The target is regulator of ribonuclease activity A from Mannheimia succiniciproducens.

Target sequence: MRIDTSELCDVYLDQVDVVEPIFSSFGGVNEFFGKVTTIKCFENNGLIAEILEEQGEGRVLLVDGGGAVRRALIDAELAQLAADNGWEGIIVYGAVRQLSRLENINIGIHALAPIPVGADEDTQGESDIPVNFGGVTFFPEDYVYADLTGIILSQEPLELEELGEE

Starting binder: MSEWERESFPTMNLADQVRALRFRLPKAERESGGNESEAQREEREADERMLRMVEELHAIQERAEGRR

A model of the two together, with the target as the first chain:
Amino acid sequence: MRIDTSELCDVYLDQVDVVEPIFSSFGGVNEFFGKVTTIKCFENNGLIAEILEEQGEGRVLLVDGGGAVRRALIDAELAQLAADNGWEGIIVYGAVRQLSRLENINIGIHALAPIPVGADEDTQGESDIPVNFGGVTFFPEDYVYADLTGIILSQEPLELEELGEE
Amino acid sequence: MSEWERESFPTMNLADQVRALRFRLPKAERESGGNESEAQREEREADERMLRMVEELHAIQERAEGRR
């Protein structure tokens, strides 16, 4: 099902939080949405890898990396794992790497910046807690909608049939 | 509240802080928590005190904004 965050905002502005426009798209899918799963961690991606091993079932992973961009939390191996396991997307308050590979993987990816240095692989951090970045708070089980224009968050699923195909 | 939660919590607005505290409250407490450890009980009670305080601050903020 396709989405357009501009159209969603036109209809549901009073129901959504708009994430600050600090992200860029790096994945092979330009629009995506799903139920939020959260991680908070710092320059370590072991917990991300552990969670992405789960069946995604259409979820979107929100990673609060503290905004640190010295080491990439997501690389092509992790993005491919997420795509293979049915995750719709990953939104990273932090950095990614291997962009030429990421753009060919069937998953949505938003991040602050690219950096070629990889993260440490320890399982540091915590999952399933509210995280705050981009001027909004992401709660587990909320709904996130993302495309090339931006990212919006809603506590309830939005009615998509009114706006577009599907 | 974990170290990771404490890093995010102060950056939230009051409405989100209320929601975050309500998200944390243990299911066992809502079900009369008979097997709760002393540490778990103390944490739940601290969360409940914080929730009441943040709810009060939020109500004050709403009244002040509504009087404009």
């Amino acid at each position: 099902m396709r989405i357009d965050t501009s159209e969603l905002c036109d209809v549901y502005l009073d129901q959504v939080d708009v994430v600050e426009p600090i992200f860029s798209s790096f994945g092979g899918v330009n629009e995506f949405f799903g139920k939020v799963t959260t991680i908070k961690c710092f320059e370590n991606n072991g917990l991300i890898a552990e969670i992405l091993e789960e069946q995604g079932e259409g979820r979107v992973l929100l990673v609060d990396g503290g905004g640190a961009v010295r080491r990439a939390l997501i690389d092509a191996e992790l993005a491919q794992l997420a795509a293979d396991n049915g995750w719709e997307g990953i939104i990273v308050y932090g950095a990614v790497r291997q962009l030429s590979r990421l753009e060919n993987i069937n998953i949505g990816i938003h991040a602050l910046a690219p950096i070629p240095v990889g993260a440490d692989e320890d399982t540091q951090g915590e999952s399933d807690i509210p995280v705050n970045f981009g001027g909004v708070t992401f709660f587990p089980e909320d709904y996130v909608y993302a495309d090339l224009t931006g990212i919006i968050l809603s506590q309830e699923p939005l009615e998509l049939e009114e706006l577009g195909e599907e | 509240m974990s170290e990771w939660e404490r890093e995010s919590f102060p950056t939230m607005n009051l409405a989100d802080q209320v929601r975050a505290l309500r998200f944390r409250l243990p299911k066992a407490e809502r079900e009369s928590g008979g097997n709760e450890s002393e540490a778990q009980r103390e944490e739940r009670e601290a969360d409940e005190r914080m929730l009441r305080m943040v709810e009060e601050l939020h109500a004050i903020q709403e009244r002040a904004e509504g009087r404009r």

All structures and binding changes here come from computational modelling, not measurement.

The first candidate changes the binder's Phe23 to His and Ala28 to Gly, both in helix 2. Phe23 rests against target Pro130 and Pro140, while Ala28 has no lasting contact. With these substitutions, binding would probably be compromised. His23 finds no steady partner, and binder Trp4 loses target Phe42. A polar imidazole may suit the prolines less than a phenyl ring does, and glycine may loosen the helix, but the effects cannot be separated.

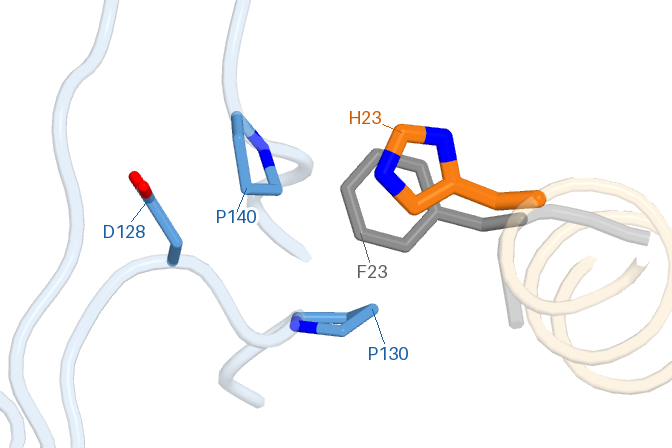
Phe23 to His near target Asp128, Pro130 and Pro140, with the old side chain gray, the new one orange and target residues blue. Here and below, any dashes link polar atoms that lie close in one sampled model; the text follows the consensus of the predictions, so the two can differ.

The starting binder remains the reference, and Phe23 to His is now paired with Glu5 to Ala. Glu5, in helix 1, lies against target Ile129 and near the similarly charged Glu126. The predicted consequence for complex formation is a loss. Ala5 only grazes Ile129, and His23 leaves the prolines for target Asp128. Binder Lys27 gains a salt bridge to Glu126, but the lost packing seems to outweigh the improved electrostatics.

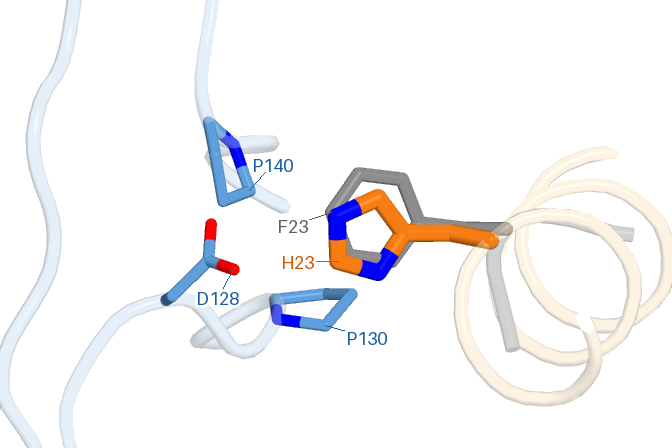
Phe23 to His, with target Asp128, Pro130 and Pro140.

Next the binder is changed by Glu5 to Val, Met12 to Tyr and Asp16 to Ser. Glu5 touches target Ile129, while loop residue Met12 and helix 2 residue Asp16 both meet target Thr137, the aspartate with a hydrogen bond. What follows in the model is severe impairment. The binder cannot be placed reliably, so there are no trustworthy contacts to explain it. Disruption around Thr137 is one possibility.

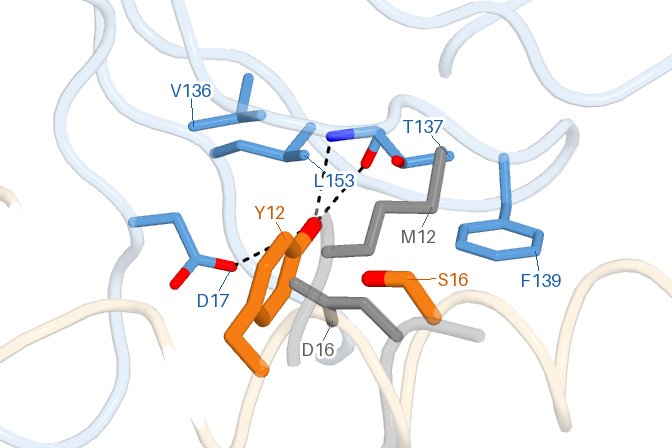
Met12 to Tyr and Asp16 to Ser, with the old binder overlaid on the new pose, near target Asp17, Val136, Thr137, Phe139 and Leu153.

Another candidate combines Glu3 to Pro and Thr11 to Leu in helix 1 with Glu62 to Met in helix 3. Of these, only Thr11 engages the target, by a hydrogen bond to Asn132. With these made, binding is expected to improve. Leu11 lies against Asn132, while Pro3 and Met62 stay out of the interface. Broader packing may repay the lost hydrogen bond, though no substitution can take sole credit. All three enter the new reference.

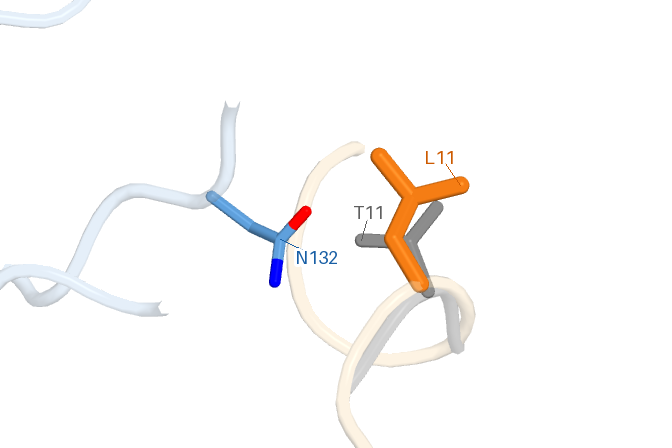
Thr11 to Leu beside target Asn132.

On that reference come Glu5 to Ala, Phe23 to His and Ser32 to Ala. The first two replace the side chains at target Ile129 and the prolines, and Ser32 in helix 2 has no steady partner. The computed consequence is a loss of binding. Ala32 stays clear of the target, and Ala5 and His23 only brush it, again suggesting too little packing.

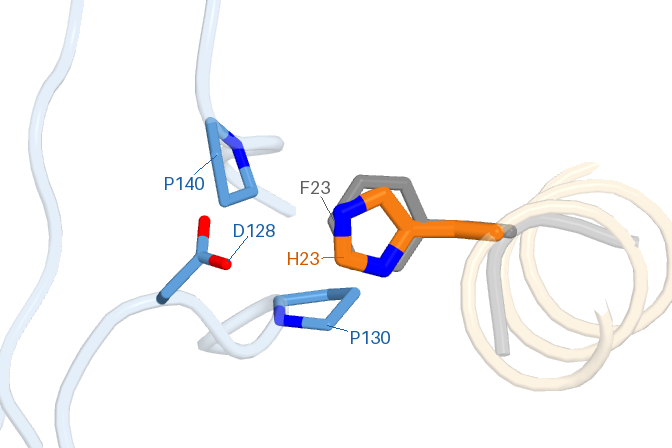
Phe23 to His among target Asp128, Pro130 and Pro140.

The binder next takes Glu5 to Ala, beside target Glu126 and Ile129, with Asp47 to Asn, outside the interface in helix 3. What follows is a large predicted impairment. Ala5 hardly reaches its neighbours, and Asn47 makes no lasting contact. Yet binder Arg24 gains a salt bridge to Glu126, and binder Lys27 gains contacts with target Ser127 and Asp128, so the contacts do not explain the size of the drop.

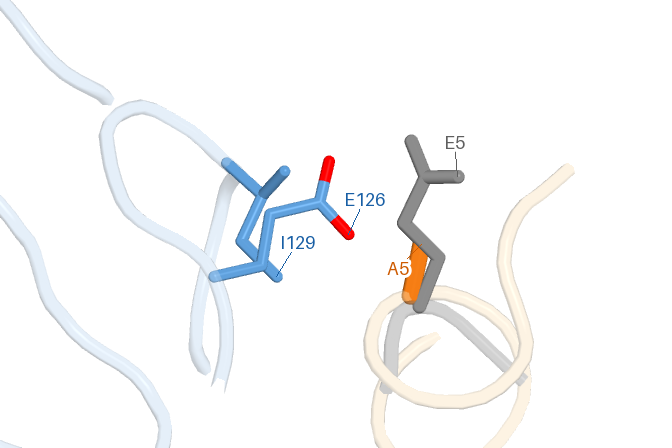
Glu5 to Ala beside target Glu126 and Ile129.

Suppose Phe23 to His, at the target prolines, comes with Arg67 to Lys, at a noncontacting position in helix 3. Modelled binding would be about the same, and the reference stays. Here His23 keeps both prolines and hydrogen bonds to the backbone of target Asp128. Binder Lys27 trades its own bond to that backbone for packing on Asp128 and a salt bridge to target Glu126. Histidine seems an adequate replacement when it stays seated on the prolines.

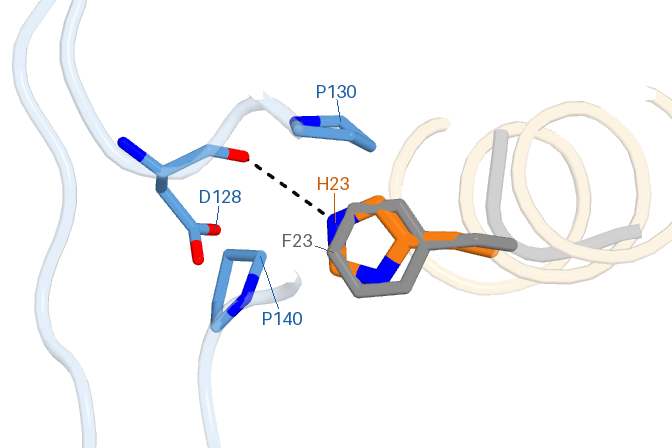
Phe23 to His, shown with target Asp128, Pro130 and Pro140.

Glu5 to Ala now comes with Phe23 to Trp, again altering the residues facing target Ile129 and the prolines. The expected result for complex formation is a loss. Trp23 retains both prolines, but Ala5 makes only glancing contact. Binder Trp4 also loses target Phe42, and binder Lys27 its hydrogen bond to target Asp128. Either the bulkier ring or the shorter side chain at position 5 could be shifting the fit.

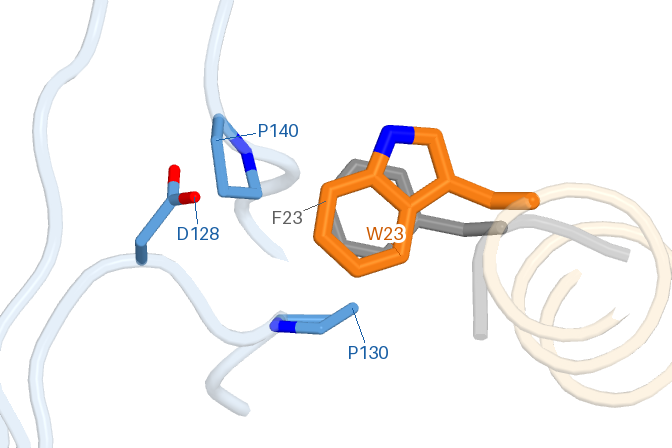
Phe23 to Trp near target Asp128, Pro130 and Pro140.

Helix 2 is then changed by Arg24 to Leu and Pro26 to Ala. Neither original residue holds a contact with the target. What follows for predicted binding is enhancement. Leu24 and binder Ala20 settle against target Pro130, and binder Lys27 exchanges its hydrogen bond to target Asp128 for packing. Leucine plausibly extends the nonpolar interface, while Ala26, which has no target contact, may steady the helix by restoring a backbone NH. Their shares are unknown, and both are carried forward.

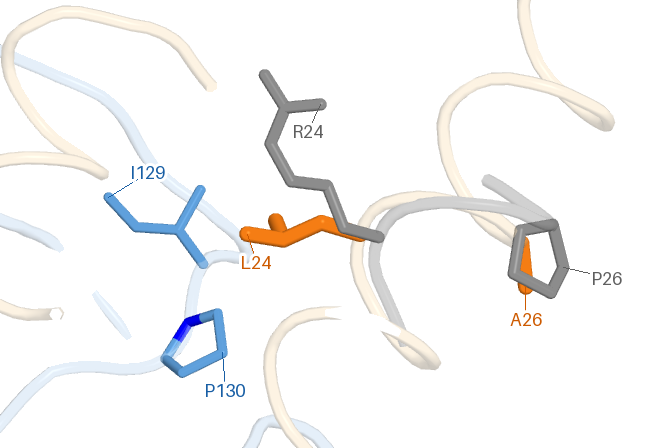
Arg24 to Leu and Pro26 to Ala, with target Ile129 and Pro130.

The next candidate has Ser2 to Asn, Leu11 to His and Met12 to Asn. In the reference, loop residue Ser2 hydrogen bonds to target Glu126, Leu11 meets target Asn132, and Met12 touches target Pro130 and Thr137. If these were made, binding is predicted to suffer badly. None of the new residues keeps a contact, and binder Trp4 loses target Lys40, Cys41 and Phe42. New contacts from binder Arg6 and Ser8 suggest that helix 1 shifts, perhaps for want of its nonpolar supports.

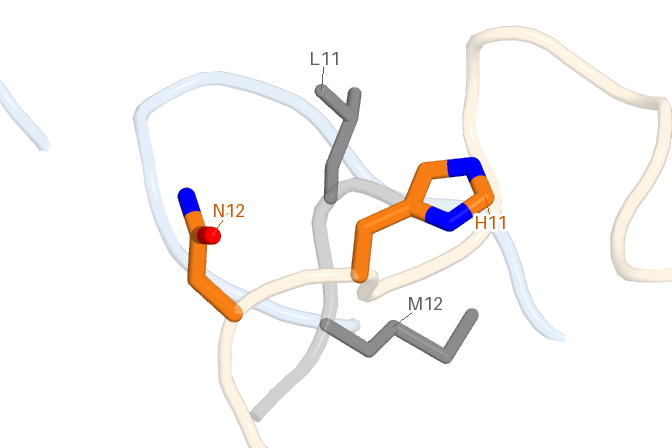
Met12 to Asn and Leu11 to His, with the old binder overlaid on the new pose.

Now take Leu11 to Thr, at target Asn132, with Arg19 to Met. Arg19, in helix 2, lies along target Phe139 and Gln155 and forms a salt bridge with Asp142. The modelled consequence is a large loss. Thr11 recovers its hydrogen bond, but Met19 keeps only Phe139. Binder Trp4 also swaps some partners, and binder Ser2 releases target Glu126. The missing salt bridge is a likely contributor, though it is not tested alone.

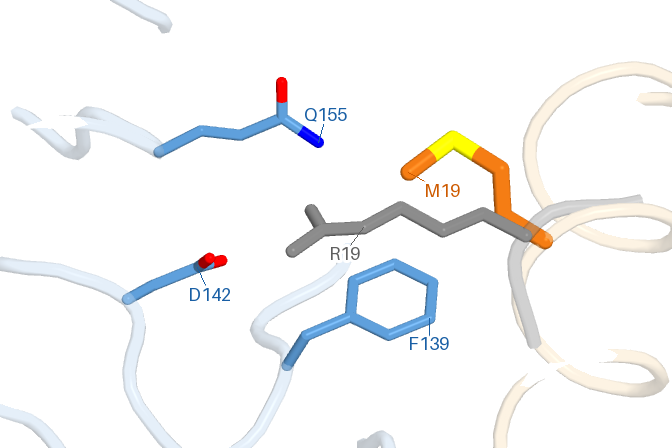
Arg19 to Met beside target Phe139, Asp142 and Gln155.

The binder is changed again by Glu5 to Ala and Phe23 to His. In this reference Glu5 presses against target Glu126 and Ile129, and Phe23 against target Asp128 and both prolines. What follows is a predicted enhancement, and both substitutions are kept. Ala5 now sits against Ile129, and His23 holds the prolines while hydrogen bonding to the Asp128 backbone. Binder Leu24 and Lys27 also reach Ile129, and binder Arg30 forms a salt bridge with Asp128. The same pair hurts the starting binder, so the intervening substitutions, perhaps Leu24 and Ala26 especially, seem to let it relieve charge repulsion without sacrificing packing.

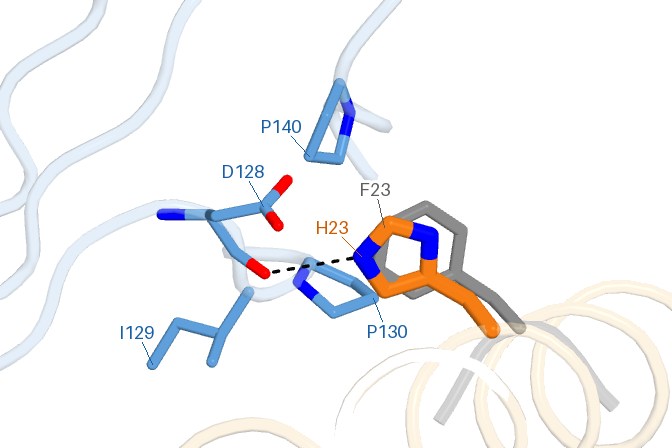
Phe23 to His with target Asp128, Ile129, Pro130 and Pro140.

Arg19 to Tyr and Lys27 to Arg replace the salt bridge partners of target Asp142 and Glu126, respectively. Lys27 also touches target Asp128 and Ile129. With both made, binding is expected to be severely compromised. No reliable arrangement of the complex emerges. Tyrosine cannot supply the charge that pairs with Asp142, which may matter, but Arg27 could also contribute.

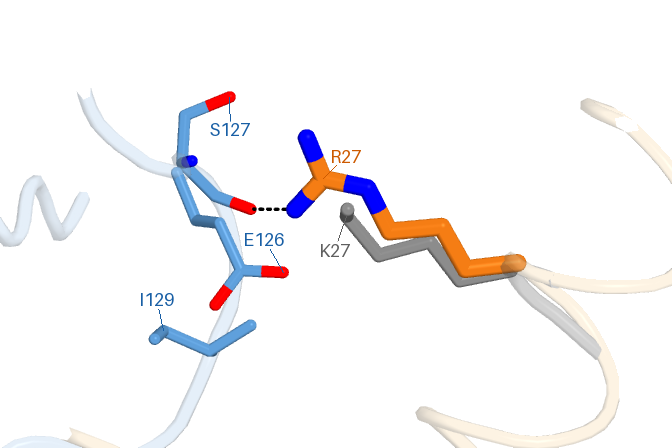
Lys27 to Arg near target Glu126, Ser127 and Ile129, with the old binder overlaid on the new pose.

A further candidate carries Glu29 to Ala in helix 2, Ser37 to Thr in a loop and Glu56 to Ala in helix 3, all at positions without steady target contacts. The computed consequence is essentially no difference. The replacements also stay off the target, which probably explains the result, and they are not kept.

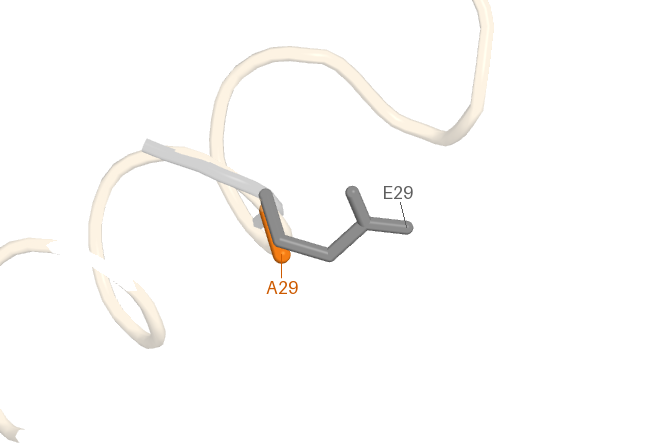
Glu29 to Ala, with no target residue close enough to draw.

The best design therefore carries Glu3 to Pro, Glu5 to Ala, Thr11 to Leu, Phe23 to His, Arg24 to Leu, Pro26 to Ala and Glu62 to Met. Its interface is modelled with confidence, and its predicted binding is far better than the starting binder's.

Final binder: MSPWARESFPLMNLADQVRALRHLLAKAERESGGNESEAQREEREADERMLRMVEELHAIQMRAEGRR

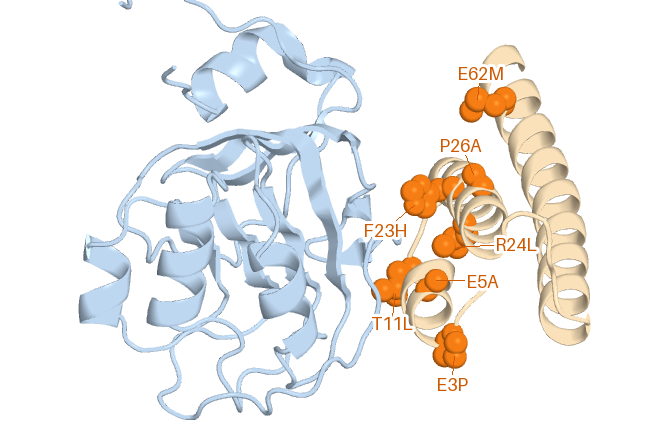
The final complex, with the target pale blue, the binder pale orange and side chains that differ from the start as orange spheres.

For this target, the predictions favor keeping binder Trp4 against the target stretches Lys40 through Phe42 and Gln124 through Glu126. They favor nonpolar side chains at binder positions 11, 12, 20 and 24, covering target Asn132, Thr137, Phe139, Pro130 and Ile129, along with hydrogen bonds from binder Ser2 to Glu126 and binder Asp16 to Thr137. Charges are complementary in the preferred design: binder Arg19, Lys27 and Arg30 meet target Asp142, Glu126 and Asp128, and binder Glu7 meets target Lys40. Within the binder, a small Ala5 and a hydrogen-bonding His23 are favored together only once Leu24 and Ala26 are present. Although the evidence comes from combined substitutions, the predictions argue against removing the charge at position 19 or putting polar side chains at positions 11 and 12.